Interviewer: A loop histidine on our target, a SnoaL-like domain-containing protein, touches all three binding loops (CDRs) of the starting nanobody.

The target is: MTEQEKNKELVRQFYRQVFDGQNAEIVPEFVAESYVQHCDHIPPGREGLQAFVRMIFPDGPVKAPDEMRNPPLFMVAENDMVVVCGYLPQPDPERPGETYDYYLFDAFRVQNGKLAEHWSGVNKIALPK

The nanobody binder starts as: EVQVVESGGGLVQPGGSLRLSCAASGFDGPGSNVLVAWYRQAPGNQHERVAIIFFNGAEKYRDSVKGRFTISRDNAKNTGYLQMNSLKSEDTAVYYCATMELDKGKFGLLERYWGQGTQVTVSS

Computed backbone of the complex, before any changes:
């Protein structure tokens, strides 16, 4: 297995065990102490990510499914980076009972077998006016 | 439905102070408002984030305002604040409050809400 394939697998297991498994306590098994967060809604650091997972999943952990609940549309890896495109249809706040397309891009730097840095992006416009 | 209203802007001399308020209403209850952020835009410029405070109390500031501006929030009132001290002419801008509600879904997906802005003018 190439280093890039190992990095992709790390990211898959991170999503599956931490998010699908709703488990903040195992974040340190996937995420480096030096973790840098660029996402604007997650508090900084590994501690901030852990706090975020606890906040969104207060009733966790649960048993992680054998396969990811929302597999990425694609993943690419080059050098120490992994970029993920996810598709997560979301409830439409303006149209009850309907969903809208929500594409989430995550980029991770991997160092020493752990996630060391994270960026995210969405295709939804978030600025005022 | 969530509504956001900024207040507290005005005209002030260099070195002066202003305190901006961000009143938000319509959230689904305590703890659903996961952050408060202040942005600003001067004419001809892009919006820039000035400060953000997260649900866990962590704060981040733009380098140009560190030490002069202090962000805070009162979760019980769903109100955010930006204390702006030692104001400079380059701080002149329309200031916008952004709040984010965490949807109850399994990913931390956000609904972002914006106010209409409040003008801050620092004039020598």
């Amino acid at each position: 297995m190439t280093e890039q394939e190992k990095n992709k697998e790390l990211v898959r297991q991170f999503y599956r065990q931490v998010f699908d498994g709703q488990n903040a306590e195992i974040v340190p098994e996937f995420v480096a102490e030096s973790y840098v967060q660029h996402c604007d809604h997650i508090p900084p650091g590994r501690e901030g990510l852990q706090a975020f997972v606890r906040m969104i999943f207060p009733d966790g952990p649960v048993k992680a499914p054998d396969e990811m609940r929302n597999p990425p549309l694609f993943m690419v890896a080059e050098n120490d980076m992994v970029v993920v495109c996810g598709y997560l249809p979301q409830p439409d706040p303006e149209r009850p009972g309907e969903t809208y397309d929500y594409y989430l891009f995550d980029a991770f730097r991997v160092q020493n077998g752990k996630l060391a840095e994270h960026w995210s992006g969405v295709n939804k416009i978030a600025l005022p006016k | 439905e969530v509504q956001v209203v900024e207040s507290g802007g005005g005209l002030v001399q260099p070195g002066g102070s202003l305190r901006l308020s961000c009143a938000a209403s319509g959230f689904d209850g305590p703890g659903s408002n996961v952050l408060v952020a202040w942005y600003r835009q001067a004419p001809g410029n892009q919006h820039e984030r000035v400060a953000i405070i997260f649900f866990n109390g962590a704060e981040k500031y733009r380098d140009s305002v560190k030490g002069r501006f202090t962000i805070s929030r009162d979760n019980a009132k769903n109100t955010g604040y930006l204390q702006m001290n030692s104001l400079k002419s380059e701080d002149t801008a329309v200031y916008y409050c952004a709040t984010m509600e965490l949807d109850k879904g399994k990913f931390g997906l956000l609904e972002r809400y914006w106010g209409q802005g409040t003008q801050v003018t620092v004039s020598s």

What holds them together?

Designer: Every structure and outcome here is computed, with no experimental check. Numbering each chain sequentially, that histidine is target His41. The binder's CDR2 covers the loop from there to Pro44, while CDR3 reaches target Phe19 and Tyr102. All changes are to the binder.

Interviewer: Take S32G, M100I and R112Y. Binder Ser32 has no steady partner, Met100 grazes target Asp40 and His41, and Arg112 forms a salt bridge with that aspartate. Is the predicted effect on affinity positive, negative, or null?

Designer: Negative. The tyrosine rests against target Ile125, while the glycine and isoleucine make no lasting contact. Losing the charge pair may contribute.

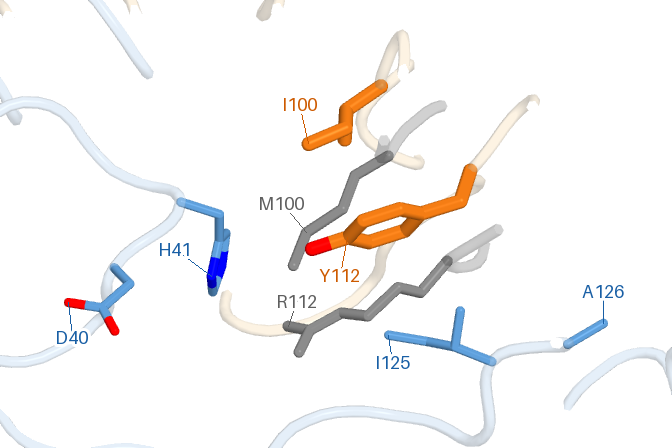
R112Y and M100I near target Asp40, His41 and Ile125, with old side chains gray, new ones orange and target residues blue. In every panel, a dashed line is a polar contact in that particular model; the text goes by what most predictions agree on, which may be fewer bonds.

Interviewer: V34Y, F54K and L109K replace residues touching target Met55, the His41 to Pro44 loop, and Tyr102, respectively. A predicted help, a hindrance, or neither?

Designer: A large hindrance, with no reliable bound arrangement. Charged lysines plausibly make poor substitutes for nonpolar packing.

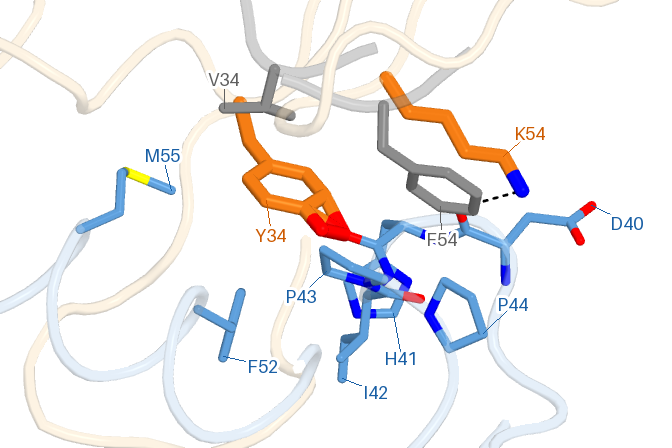
F54K and V34Y near target His41, Pro43 and Met55.

Interviewer: Binder Phe55 lies against target Pro43, Ala51, Phe52 and Met55. Binder Asn56 shares that proline, and Leu110 meets target His41. Is predicted binding preserved with F55T, N56L and L110T?

Designer: No, it's greatly reduced, and the binder's placement becomes uncertain. Small, polar threonines probably leave hydrophobic surface uncovered.

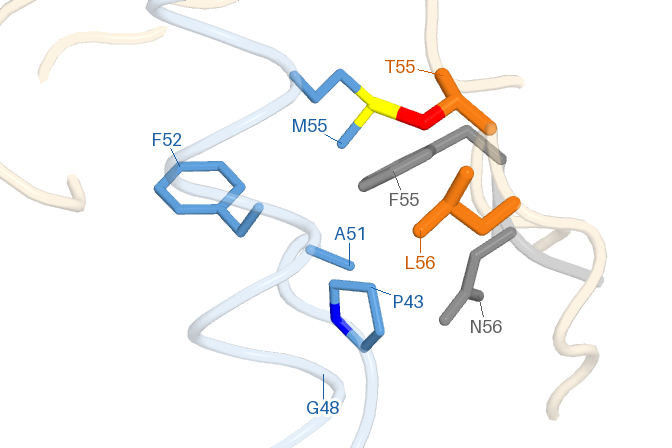
F55T and N56L near target Pro43, Ala51, Phe52 and Met55.

Interviewer: In CDR3, Asp103 skims target Gln90 and Pro91, binder Lys104 has no steady partner, and Gly105 grazes target Ile56. What effect do D103T, K104G and G105R have on computed affinity?

Designer: A positive one, so this candidate becomes the baseline for comparison. Of the three, only Arg105 makes steady contact, lying along target Ile56 and Phe57 and hydrogen bonding to the Ile56 backbone. Its long stem and polar tip probably suit that spot, though its effect isn't isolated. Binder Phe107 also gains target Phe52.

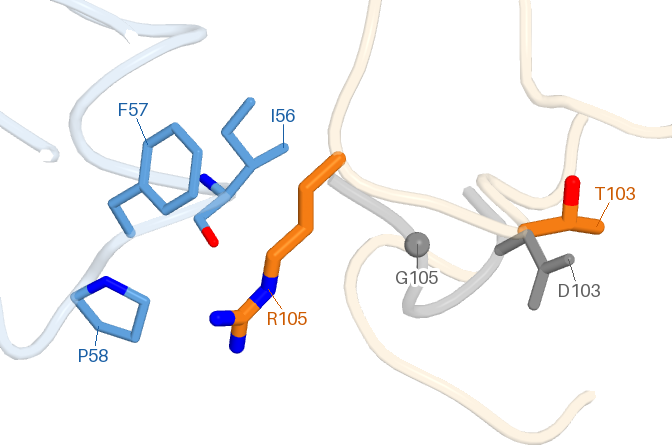
G105R and D103T with target Ile56, Phe57 and Pro58, the old binder overlaid on the new pose.

Interviewer: Your verdict on G108P, E111R and R112H? The glycine's backbone hydrogen bonds to target His41 and Tyr102, the glutamate brushes target Lys124, and the arginine pairs with target Asp40.

Designer: A major hindrance to predicted binding. The new arginine and histidine reach target Pro93 and Ile125, but the proline keeps neither hydrogen bond. Rigid and lacking an amide hydrogen, it may distort CDR3.

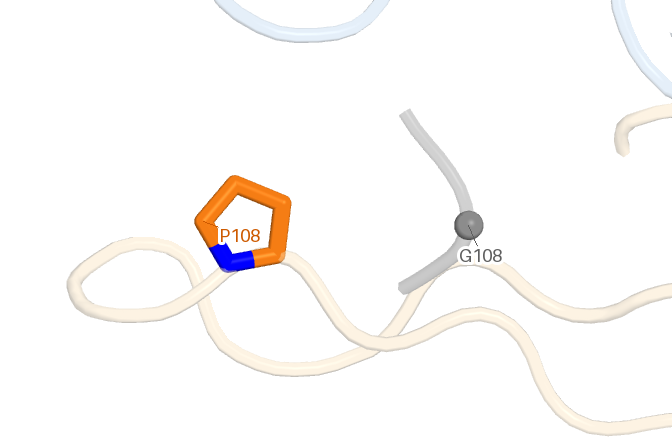
G108P, with the old binder overlaid on the new pose and no target residue close enough to draw.

Interviewer: Binder Leu35 touches target His41, and Arg105 holds target Ile56 and Phe57. Binder Phe107 sits among target residues including Phe14, Phe19, Leu49 and Phe52. Does modelled binding hold up with L35S, R105K and F107L?

Designer: No, it's reduced. Lysine keeps arginine's partners, but the new leucine loses target Phe14, Leu49 and Asp106 while gaining Phe108. An aromatic ring may fill this pocket better.

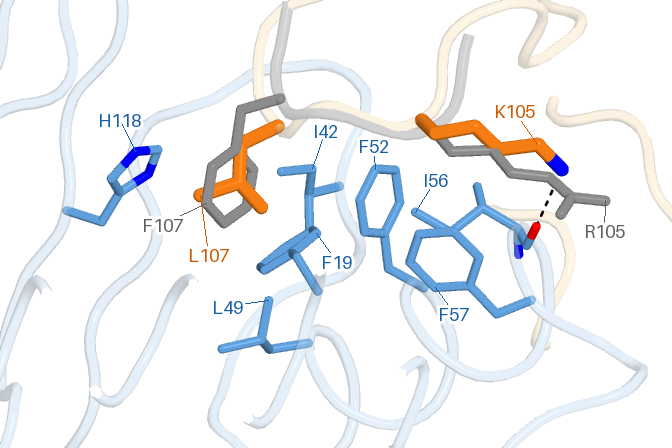
F107L and R105K with target Phe19, Phe52, Ile56 and Phe57.

Interviewer: F54P, L109I and E111G alter residues that cover the target's His41 loop, touch its Tyr102 and skim its Lys124. Which way does predicted affinity move?

Designer: Sharply down. The isoleucine contacts target His41 and Tyr102, the glycine has no steady partner, and the proline keeps only target Pro43. Losing the ring's broad coverage is a likely cause.

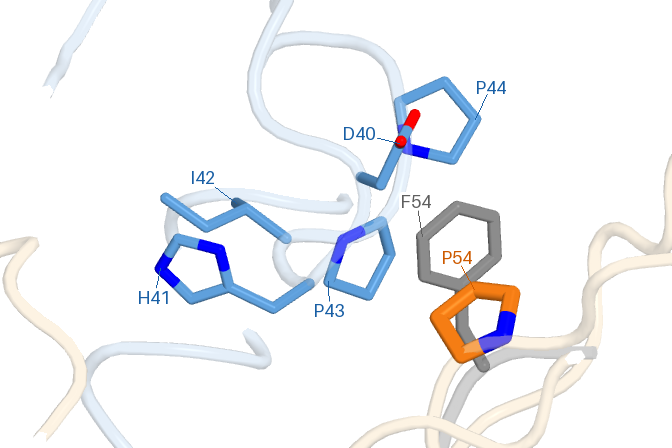
F54P beside target Asp40 through Pro44.

Interviewer: Do G31E, F54Q and R105H help or hinder? Binder Gly31 has no lasting contact, while the phenylalanine spans the target's His41 loop and the arginine grips its Ile56 and Phe57.

Designer: They severely hinder predicted binding, leaving no dependable pose to interpret. Glutamine may cover the loop poorly, and histidine lacks arginine's reach.

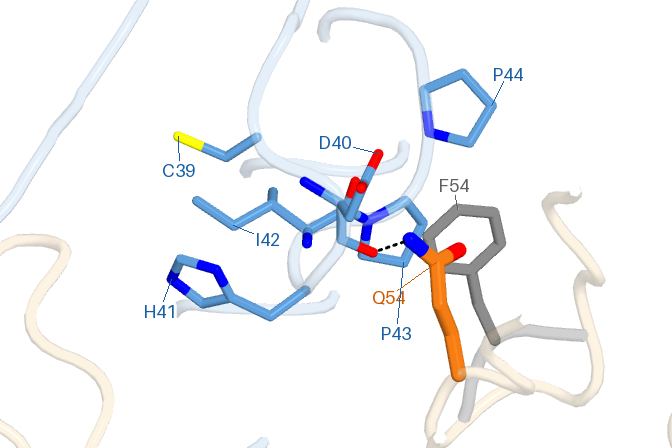
F54Q beside target Cys39 through Pro44.

Interviewer: K60G, R105S and L109Q replace a lysine brushing target Pro44, that same arginine, and the leucine on target Tyr102. Is binding expected to be preserved?

Designer: No, it drops. The glycine has no steady contact, and the glutamine shifts to target Leu88. Serine keeps target Phe57 but loses Ile56, probably because it is too short.

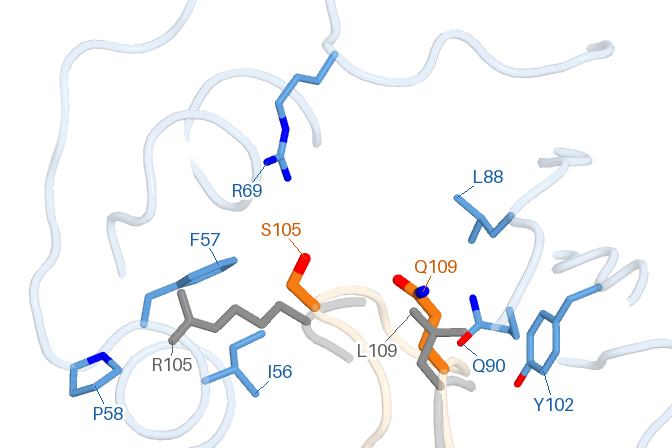
R105S and L109Q with target Ile56, Phe57, Leu88 and Tyr102.

Interviewer: Binder Ile52 grazes target Asp40, Phe55 bridges target Pro43 and the Met55 helix, and Asn56 touches that proline. What is the computed effect of I52L, F55S and N56P?

Designer: Strongly negative, and no trustworthy complex emerges. Serine presumably can't replace the ring's packing, and proline may bend CDR2.

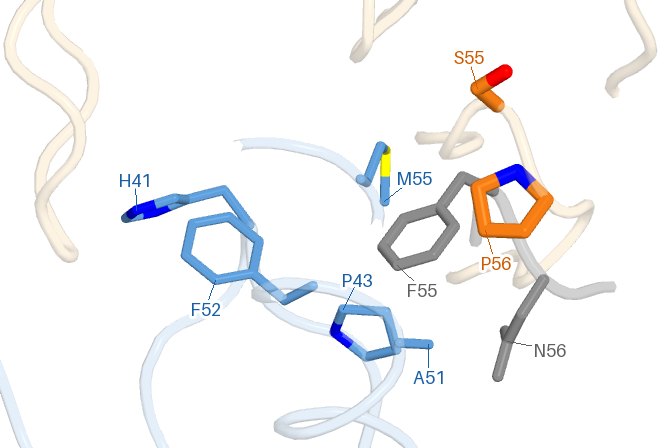
F55S and N56P near target Pro43, Ala51, Phe52 and Met55.

Interviewer: How do you judge N56D, L110V and R112Y? The asparagine touches target Pro43, the leucine meets target His41 and makes a backbone hydrogen bond to Lys124, and the arginine pairs with target Asp40.

Designer: A predicted hindrance. Aspartate and valine keep their packing partners, but the bond to target Lys124 goes, and tyrosine settles on target Ile125. Binder Arg49 takes over the salt bridge, perhaps an imperfect substitute.

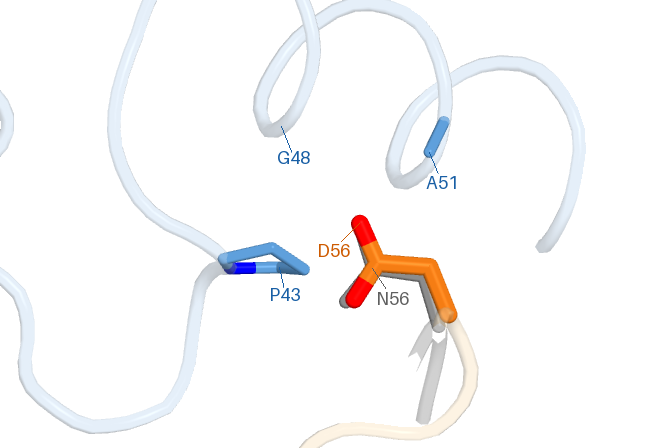
N56D near target Pro43, Gly48 and Ala51.

Interviewer: G31D, F55L and R112K change an unengaged glycine, the ring between target Pro43 and the helix, and the partner of target Asp40. Is modelled binding retained?

Designer: No, it's much reduced. Aspartate stays unengaged, leucine keeps only target Met55, and lysine merely grazes target Asp40. Matching hydrophobicity or charge seems insufficient without matching shape.

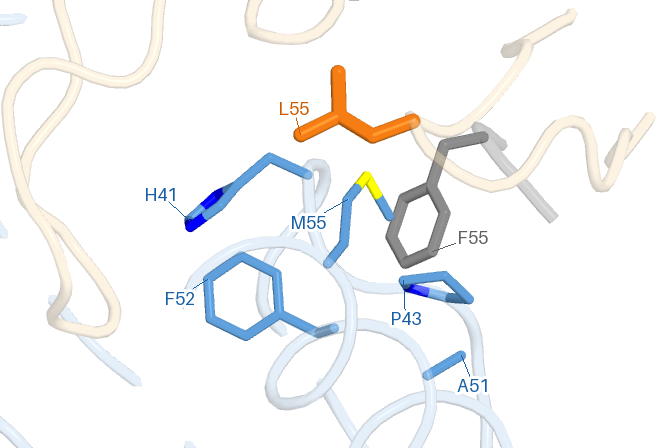
F55L with target Pro43, Ala51, Phe52 and Met55.

Interviewer: L35S, F54Y and L110V all replace residues on target His41, with the ring extending to Pro44. Is the predicted effect positive, negative, or null?

Designer: Positive, and this candidate is the new baseline. Tyrosine keeps the whole stretch, valine still meets target His41, and serine only brushes it. That histidine's hydrogen bond passes from the backbone of binder Gly108 to that of Phe107. Smaller neighbours may let it settle better, but L35S and L110V each also appear in a losing candidate, so the contacts don't fully explain the gain.

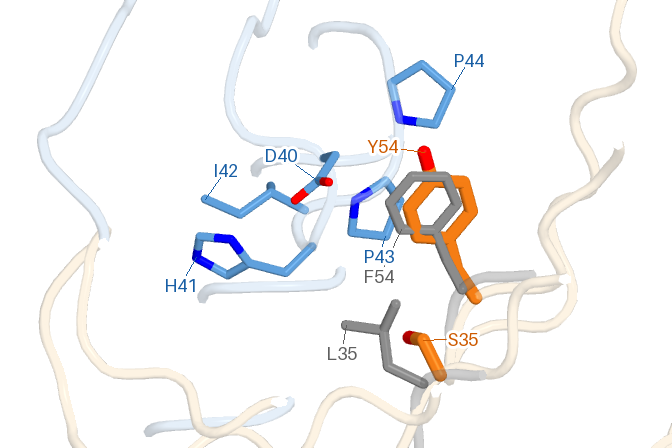
F54Y and L35S beside target Asp40 through Pro44.

Interviewer: Binder Ser32 now skims target Met55, Tyr54 covers the target loop, and Leu109 rests on target Tyr102. Are S32W, Y54I and L109N a help or a hindrance?

Designer: A large hindrance to computed binding. Tryptophan finds no steady partner, and asparagine hydrogen bonds to target Tyr102. Isoleucine loses target His41 and Pro44, suggesting that a branched side chain can't match a flat ring.

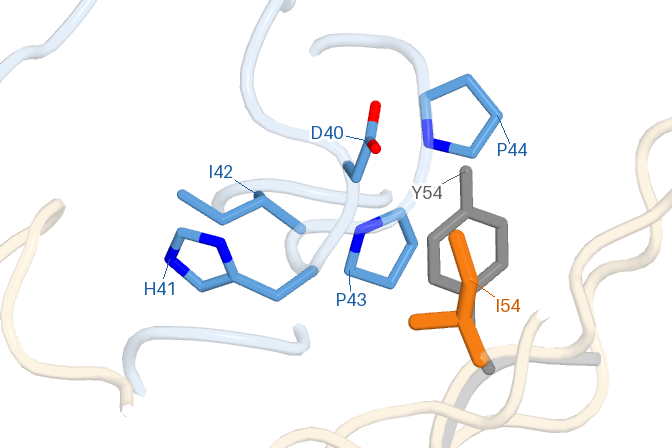
Y54I beside target Asp40 through Pro44.

Interviewer: Y54F, L102I and V110P alter residues on the target's loop, its Phe52 and Met55, and its His41, respectively. Is predicted binding maintained?

Designer: No, it weakens. All three keep those partners, yet binder Arg105 lets go of target Ile56 and Phe57. The isoleucine or proline may reshape CDR3, so the missing hydroxyl can't be singled out.

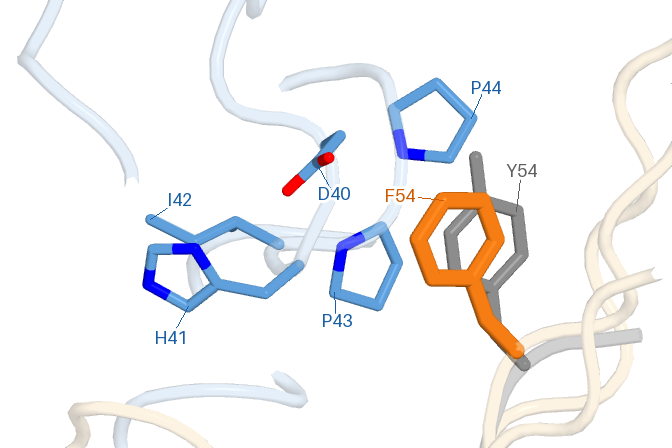
Y54F beside target Asp40 through Pro44.

Interviewer: Binder Asn33 touches target Met55, Ser35 brushes target His41, and Arg105 holds target Ile56 and Phe57. How do N33E, S35T and R105K affect expected affinity?

Designer: Negatively. Each replacement keeps its contacts, although binder Arg112 loses a hydrogen bond to target His41. The contacts leave the cause unclear.

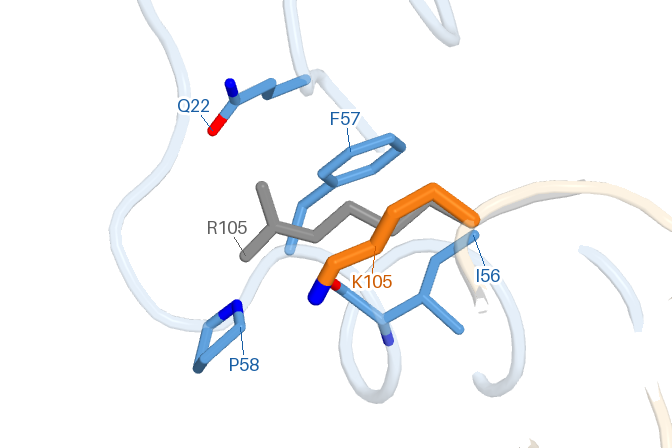
R105K near target Gln22, Ile56, Phe57 and Pro58.

Interviewer: Which candidate comes out best overall?

Designer: The one combining L35S, F54Y, D103T, K104G, G105R and L110V. It is predicted to bind far better than the start, with a confidently modelled interface.

Its sequence is: EVQVVESGGGLVQPGGSLRLSCAASGFDGPGSNVSVAWYRQAPGNQHERVAIIYFNGAEKYRDSVKGRFTISRDNAKNTGYLQMNSLKSEDTAVYYCATMELTGRKFGLVERYWGQGTQVTVSS

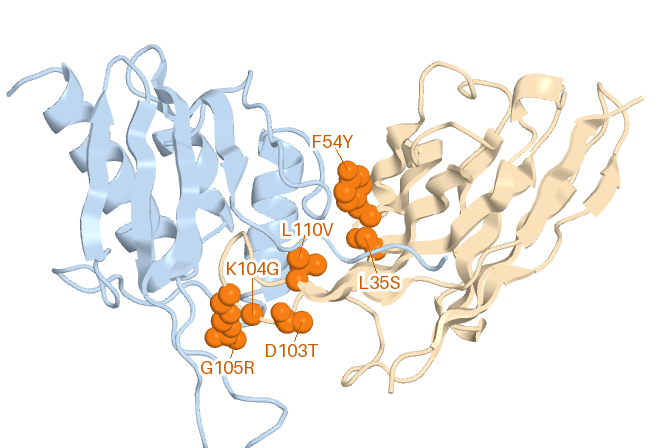
The final complex, target pale blue and binder pale orange, with side chains that differ from the start as orange spheres.

Interviewer: So what does this target want from a binder?

Designer: The predictions favor three aromatic anchors on the binder: tyrosine or phenylalanine at 54 across the target's His41 loop, Phe55 between that loop and the Met55 helix, and Phe107 in the phenylalanine-rich pocket. They also favor arginine at 105 against target Ile56 and Phe57, and at 112 opposite target Asp40. Supporting these are the binder's flexible Gly108 and nonpolar Leu109 and Val110, while its framework Trp114 covers target Leu127 and Pro128.

Because the changes come in groups, each preference is an inference. Still, the predictions argue against removing those rings, swapping either arginine even for lysine, or putting proline into the contacting loops.